Side-chain replacements in a nanobody against Shewanella BamE

The target was outer membrane protein assembly factor BamE from Shewanella: MEGREQAARIGFWGKLQSIALTAVAVMLWFGQWNDTKEAVNSAYESFVAHWTNDIEYKQISHLHVGQTKAYVTSLFGTPHVSKRSSVDTDVYYFYYGHPKYQLTLAIKDERLSGYAIVGLQPDFQAAIPYLNRTLLSDNLASYFLGVDSYFSDANNLEYYAEAHDLGKSVMFYSLILGAVNYGSLGSQDVAVIAQLNAQLDRGVDDIGGALAASRKLEPNYFAVTELAPQVMIEALLTHFEYKTLLKSQ

The starting nanobody (numbered sequentially, like the target) was: QVQLVESGGGLVQAGGSLRLSCAVSGRTSLIYIVGWFRQAPGKEREFVAGIRWKDGKTYVADSAKGRFTISRDNAKNSVYLQMDSLKPEDTALYYCAAAVNGVIGDYSRPSNYLYWGQGTQVTVSS

Predicted starting complex, target first:
Amino acid sequence: MEGREQAARIGFWGKLQSIALTAVAVMLWFGQWNDTKEAVNSAYESFVAHWTNDIEYKQISHLHVGQTKAYVTSLFGTPHVSKRSSVDTDVYYFYYGHPKYQLTLAIKDERLSGYAIVGLQPDFQAAIPYLNRTLLSDNLASYFLGVDSYFSDANNLEYYAEAHDLGKSVMFYSLILGAVNYGSLGSQDVAVIAQLNAQLDRGVDDIGGALAASRKLEPNYFAVTELAPQVMIEALLTHFEYKTLLKSQ
Amino acid sequence: QVQLVESGGGLVQAGGSLRLSCAVSGRTSLIYIVGWFRQAPGKEREFVAGIRWKDGKTYVADSAKGRFTISRDNAKNSVYLQMDSLKPEDTALYYCAAAVNGVIGDYSRPSNYLYWGQGTQVTVSS
């Protein structure tokens, strides 16, 4: 009985693939080759985006610190929002909204000096640069044994983020990993972040337990930068800014 | 773009008092906390006291508790460290540092502070 249900599900997917191939053939029959080619590519990308995140992962994988502003804007287009950094006034932040992720670029002297991704869905497991790991695949503590710097808030945006120096082999870039709540964290994760911030606010001498609990969060956020990590943390939009400026896009 | 300039260091006898000043300038709305750190020769920087910018909440290290008081003059954008009952072990280079807005890290860790002054020497003679 279970085998028949599995075979029916497999047959269902095979029928969907056959329908898609038939539609392509019909368009080739009727069409100008260039227009049909563009229509087929668009339909394929829509279908893949419905069932996987591979198109998004590939687009993000093109980003590297040191690229020109012109190149990165050719990949993602005109930013939906731009802001000047208050921490380093030579830096401009470019923000891009997407249903599956939020992208931030830090531009200094016509150069991509940092970038950040917030995954917005529970299955958004983008590759973390310079690690052989992905977002949402394990606890933060499994990615790095210790933490040099960490940053957190629970008022304007619930987040926990930790910065790691990657050393000479990666040009002394900082990698920042964290959990950021653009509607993308569960209530237990938010409570862990709130508990850490409550203890920091009271000035508790030993926050080790609350910090360890925060490091059990699975990261939905990474940033890579040649700048001070605090520049990329400033780039995080508040809840209000994200909802008003990007989510309605 | 915050700048910090310390002043008020000097030589004082054990049991005496000094008041350190930190003039804070630039985009002060960025500041989350201003902290005082000290570094004796051959030792790592250690947290002494800090003051949260938005509400003036203070934090004092155990080694300075009851002897040092941190305060802020909002009109002058200055932070003060009043050091009383000074001991020879308080001899160090004292630094003022600022952590920026939206960052709540361990306020006792120097790596969580982005902007630093050049320091002012405090020497306590026995």

All structures and outcomes described here are computed predictions, and none was measured in an experiment.

1. The first trial, Y113->Q, replaced a CDR3 tyrosine that only grazed target Q230. It was flagged for a possible large loss of affinity against the starting design and was dropped. The variant could not be placed reliably on the target. So light a contact hardly explains that, and the ring may instead have supported the loop's shape.

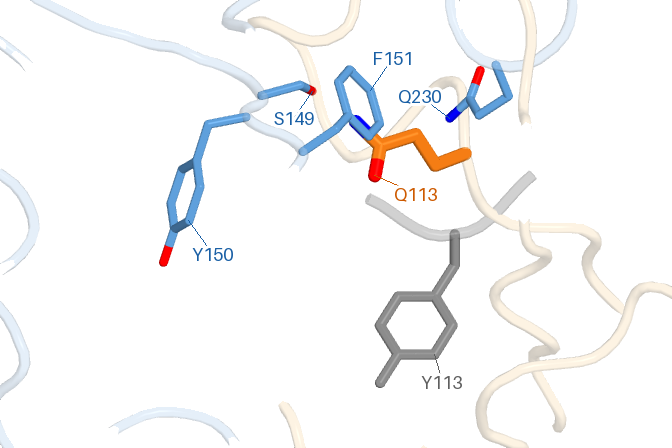
Y113->Q laid onto the earlier pose, with the old side chain gray, the new one orange and target S149, Y150, F151 and Q230 blue. Here and below, any dashes link polar atoms that lie close in one sampled model; only those that persist from model to model count as bonds in the text.

2. R52->F changed a CDR2 arginine that lay against target D201 and formed a salt bridge with it. For this variant, binding was expected to be far weaker than the starting design's. No dependable binding geometry emerged, probably because phenylalanine offers an acidic partner neither a positive charge nor a side-chain hydrogen bond.

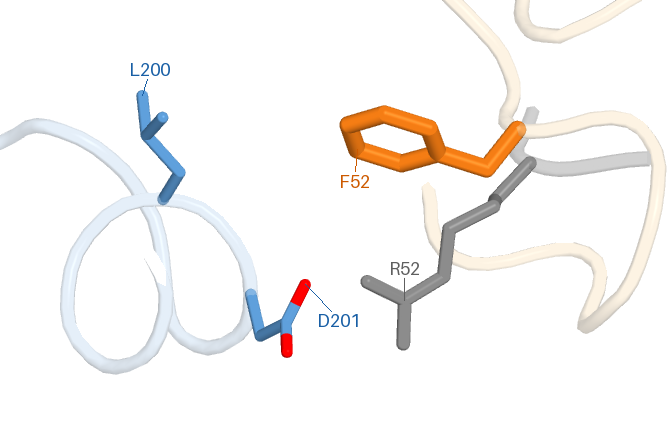
R52->F beside target L200 and D201.

3. L114->N exchanged a CDR3 leucine resting on target Q230. With asparagine there, affinity was predicted to fall sharply. The binder's position became uncertain, which suggested that this spot needed a nonpolar surface that a small amide could not supply.

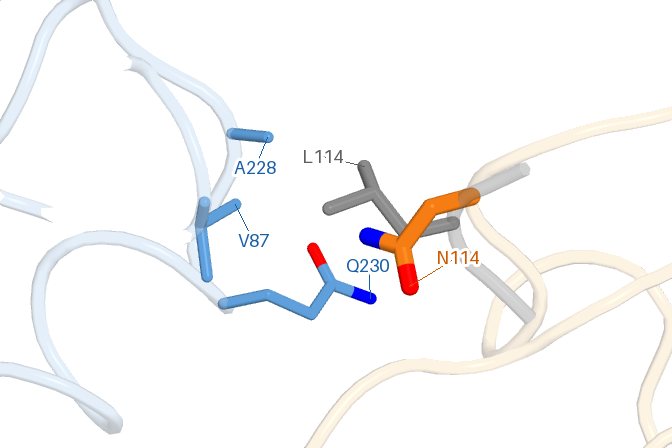
L114->N with target V87, A228 and Q230.

4. K57->I replaced a CDR2 lysine that leaned on target R202. It rendered the modelled binder neither more nor less potent at binding, so the starting design stayed. Isoleucine brushed target D201, R202 and G203, and the lysine's charge had apparently contributed little.

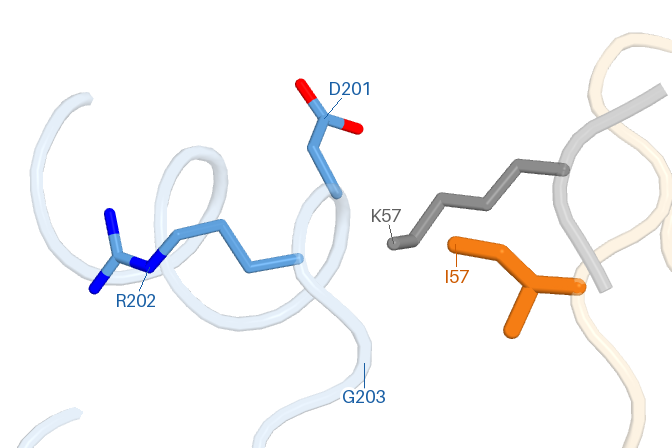
K57->I next to target D201, R202 and G203.

5. Y113->R returned to the tyrosine at the edge of target Q230. The predicted effect on binding was strongly detrimental, and no convincing complex formed. Since neither a neutral amide nor a long cation could stand in, the aromatic ring itself probably mattered.

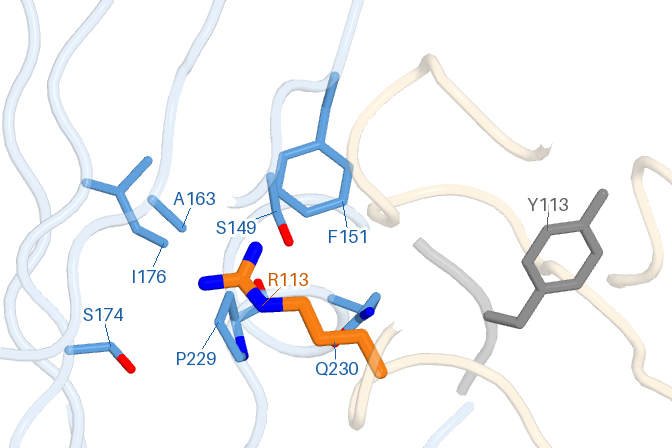
Y113->R laid onto the earlier pose, among target residues including S149, F151, P229 and Q230.

6. Y115->L altered a CDR3 tyrosine that hydrogen-bonded to the backbone of target V87. The prediction flagged a large loss of affinity, and tyrosine stayed. The variant had no trustworthy placement, perhaps because leucine lacks both the hydroxyl for that bond and the ring that positions it.

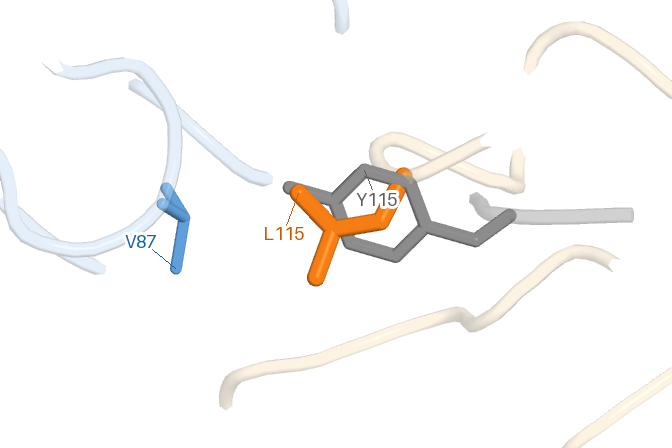
Y115->L beside target V87.

7. R109->Y replaced a CDR3 arginine hydrogen-bonded to the backbone of target D148. Binding was expected to be on par with the starting design's, and the replacement was not kept. Tyrosine lay against D148, the backbone of binder S111 bonded to target Q230, and binder L114 met target V87, while binder K57 left target R202. These gains and losses plausibly cancelled.

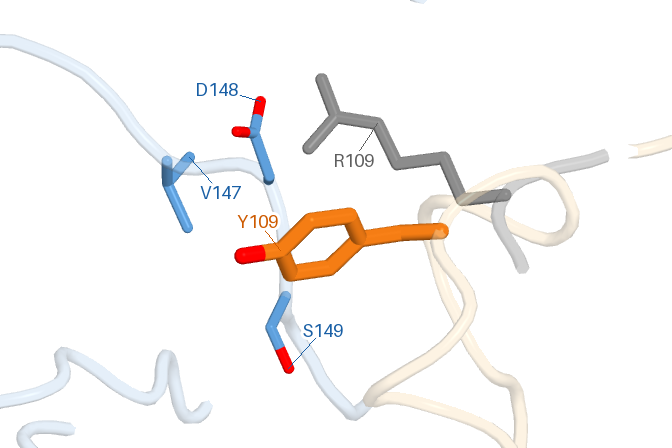
R109->Y with target V147, D148 and S149.

8. Y59->D changed a CDR2 tyrosine in glancing contact with target L200 and G203. With aspartate in its place, affinity was predicted to fall, leaving the starting design as the best so far. The new residue held no lasting contact, and binder K57 came away from target R202. Losing the ring, or adding negative charge in the region of target D201, may have been responsible.

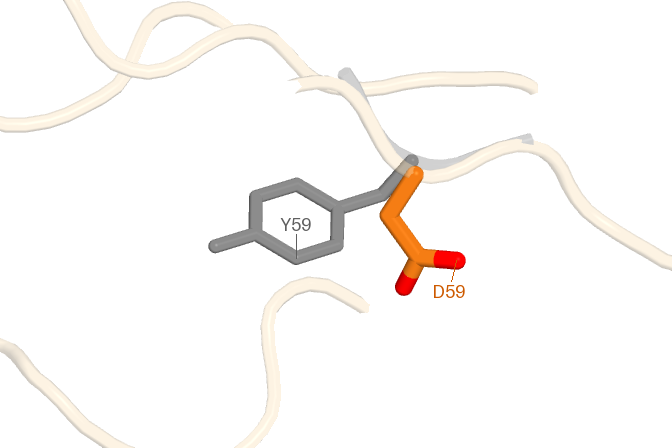
Y59->D with the old binder laid onto the new pose and no target residue near enough to draw.

9. N112->D swapped a CDR3 asparagine that hydrogen-bonded to target S149. It rendered the binder far less potent in predicted binding, with no well-defined complex. The two side chains are almost the same shape, so the likely cause was the lost hydrogen-bond donor or the new charge near target D148.

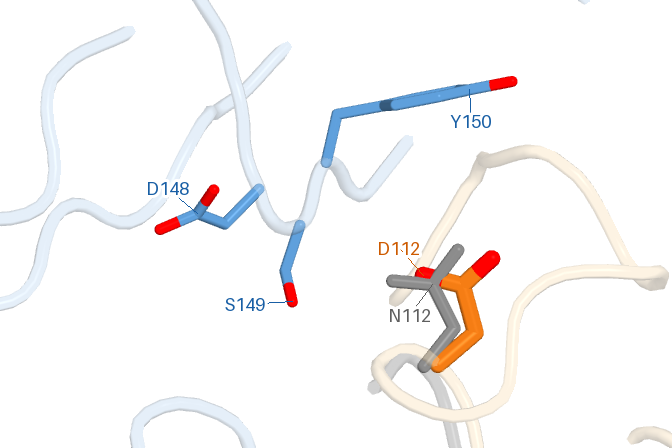
N112->D laid onto the earlier pose, beside target D148, S149 and Y150.

10. Y107->L replaced a CDR3 tyrosine that had no persistent contact with the target. The computed effect on binding was favorable, and this became the best design so far. Leucine made no stable contact either, and binder K57 lost touch with target R202, so the contacts did not explain the gain.

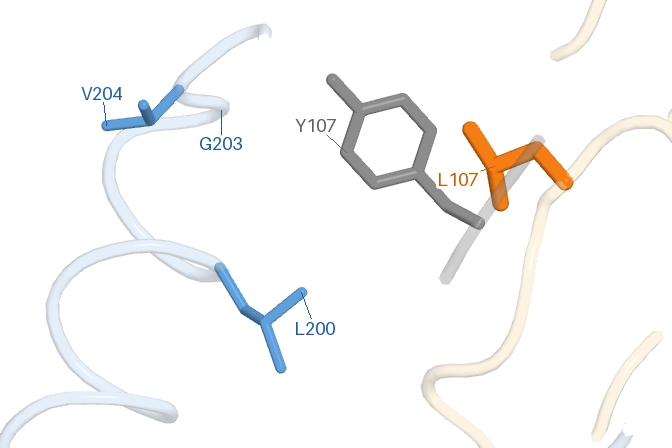
Y107->L with target L200, G203 and V204.

11. Y115->R, made on the design carrying L107, changed the tyrosine that now both lay against target V87 and bonded to its backbone. It was flagged for a possible steep drop in affinity and set aside. Arginine kept the hydrogen bond but lost the packing. Elsewhere, binder N101 reached target E234, and binder Q1 lost its main-chain bond with target S86. The bond to V87 alone seemed insufficient without the ring.

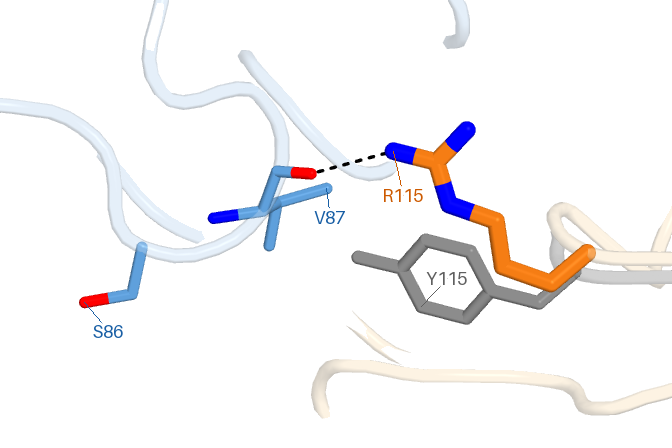
Y115->R beside target S86 and V87.

12. V103->I enlarged a CDR3 valine that skimmed target Y150 and F151. Binding was expected to match that of the best design so far, and valine stayed. Isoleucine touched the same residues just as lightly, while binder Q1 stopped resting on target T89. The extra carbon apparently found nothing useful to fill.

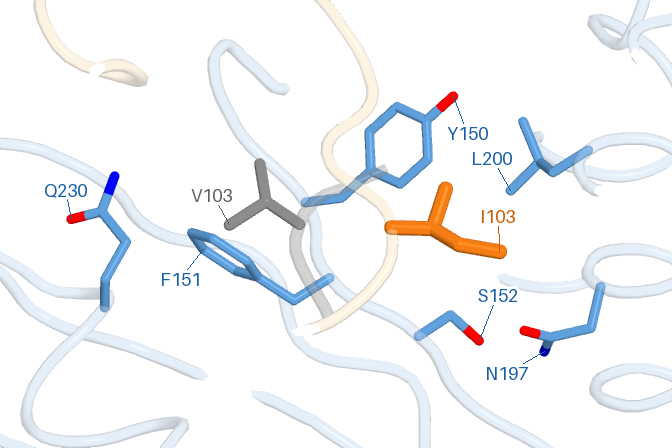
V103->I among target residues including Y150, F151 and S152.

13. I104->L moved the branch point of a CDR3 side chain seated on target F151. Affinity was predicted to hold steady, so isoleucine was retained. Leucine lay against target Y150 and L200, with main-chain hydrogen bonding to Y150, while binder L30 lost contact with target V87. This hydrophobic patch seemed to accept either isomer.

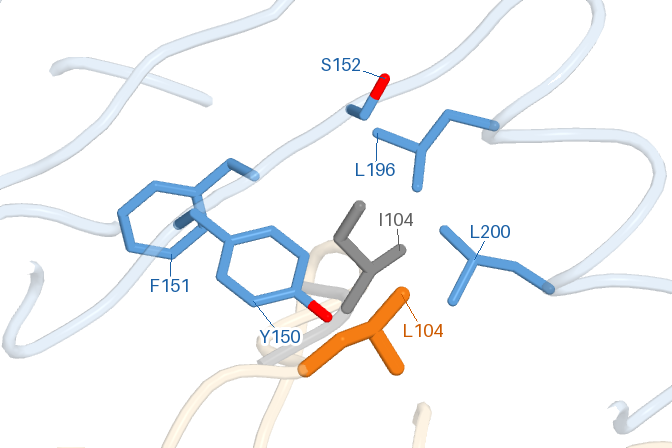
I104->L with target Y150, F151, S152, L196 and L200.

14. S111->I replaced a CDR3 serine that had bonded to target S149 at the start but by now only brushed target Q230. It rendered the modelled binder more potent at binding and was carried forward with L107. Isoleucine made only faint contact with target S149 and Q230, and binder Q1 lost its packing against target T89. The contacts offered no clear reason, though a branched side chain may have steadied the loop.

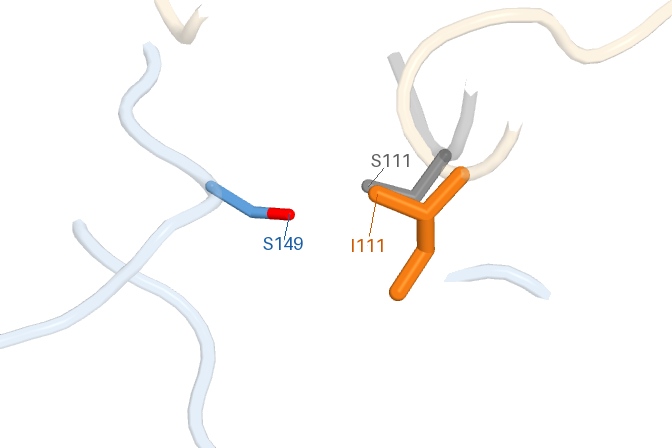
S111->I beside target S149.

15. R52->T shortened the CDR2 arginine, which in this design hydrogen-bonded to the backbone of target L200 and D201. The predicted effect on binding was severely detrimental, and arginine stayed. Threonine kept no regular contact, and binder K54 lost its salt bridge to target D201. Taken with the phenylalanine trial, this suggested a need for both reach and hydrogen-bond donors.

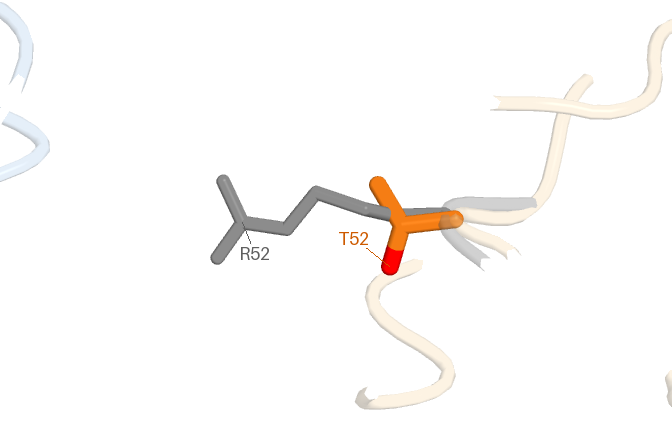
R52->T with the old binder laid onto the new pose and no target residue within drawing distance.

16. L114->F changed the CDR3 leucine, by then resting on target V87. The prediction flagged a large gain in affinity, and the replacement joined L107 and I111. Phenylalanine nestled among target V87, A228, Q230 and V231. Binder Q1 settled back on target T89, binder R109 traded its packing and salt bridge with target D148 for a bond to that residue's backbone, and binder N112 lost its bond to target S149. The ring probably filled a largely nonpolar recess that leucine had only partly occupied and that asparagine had suited poorly.

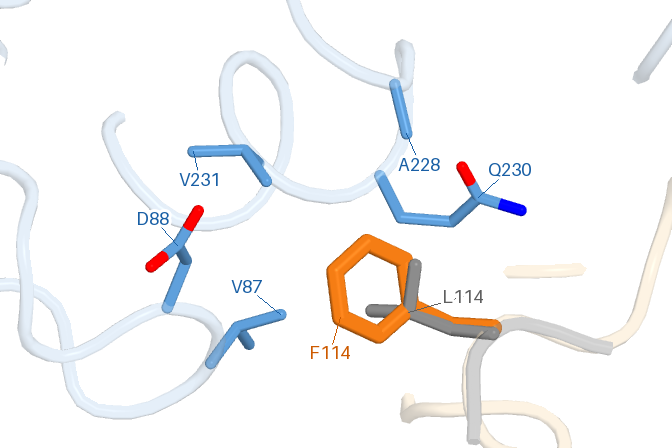
L114->F with target V87, D88, A228, Q230 and V231.

17. I111->R replaced the isoleucine whose backbone now hydrogen-bonded to target Q230. For this variant, binding was expected to be weaker than that of the best design so far, and isoleucine stayed. Arginine kept that bond and added a hydrogen bond to target S149 and a salt bridge to target D165. Binder V100 met target V87 and binder N112 regained target S149, while binder Q1 left target D88. The added contacts did not account for the loss, but stripping water from the charged group may have cost more than they returned.

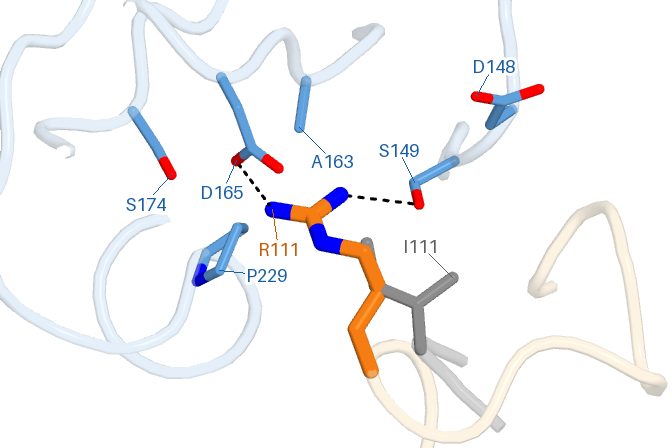
I111->R among target residues including D148, S149 and D165.

The best design overall carried Y107->L + S111->I + L114->F and was predicted to bind far more strongly than the start, in a confidently modelled complex. Its sequence was: QVQLVESGGGLVQAGGSLRLSCAVSGRTSLIYIVGWFRQAPGKEREFVAGIRWKDGKTYVADSAKGRFTISRDNAKNSVYLQMDSLKPEDTALYYCAAAVNGVIGDLSRPINYFYWGQGTQVTVSS

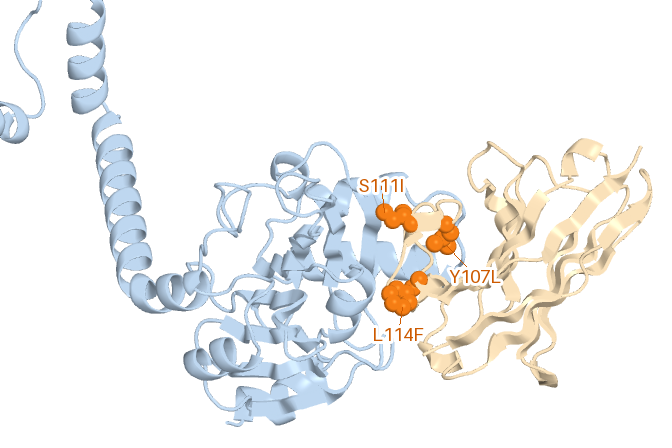
The whole final complex, with the target pale blue, the binder pale orange and the side chains from Y107->L + S111->I + L114->F as orange spheres.

Against this target, the predictions favored aromatic residues at the end of CDR3. Binder F114 covered the surface formed by target V87, A228, Q230 and V231, binder Y115 supplied both a ring and a hydrogen bond to target V87, and binder Y113 mattered despite little direct contact. In CDR2 they favored the long, hydrogen-donating R52 facing target L200 and D201, with binder K54 paired to D201. Binder G102, V103 and I104 lay along the target strand from Y150 to S152, and binder Q1, R27 and L30 met the target loop from S86 to T89, although among these only V103 and I104 were varied.

On the binder, the predictions also preferred leucine to tyrosine at 107, and isoleucine to serine or arginine at 111. They tolerated similar aliphatic residues at 103 and 104, isoleucine at 57 and tyrosine at 109. They argued against aspartate at 59 or 112, a small polar residue at 114, and giving up R52, Y113 or Y115.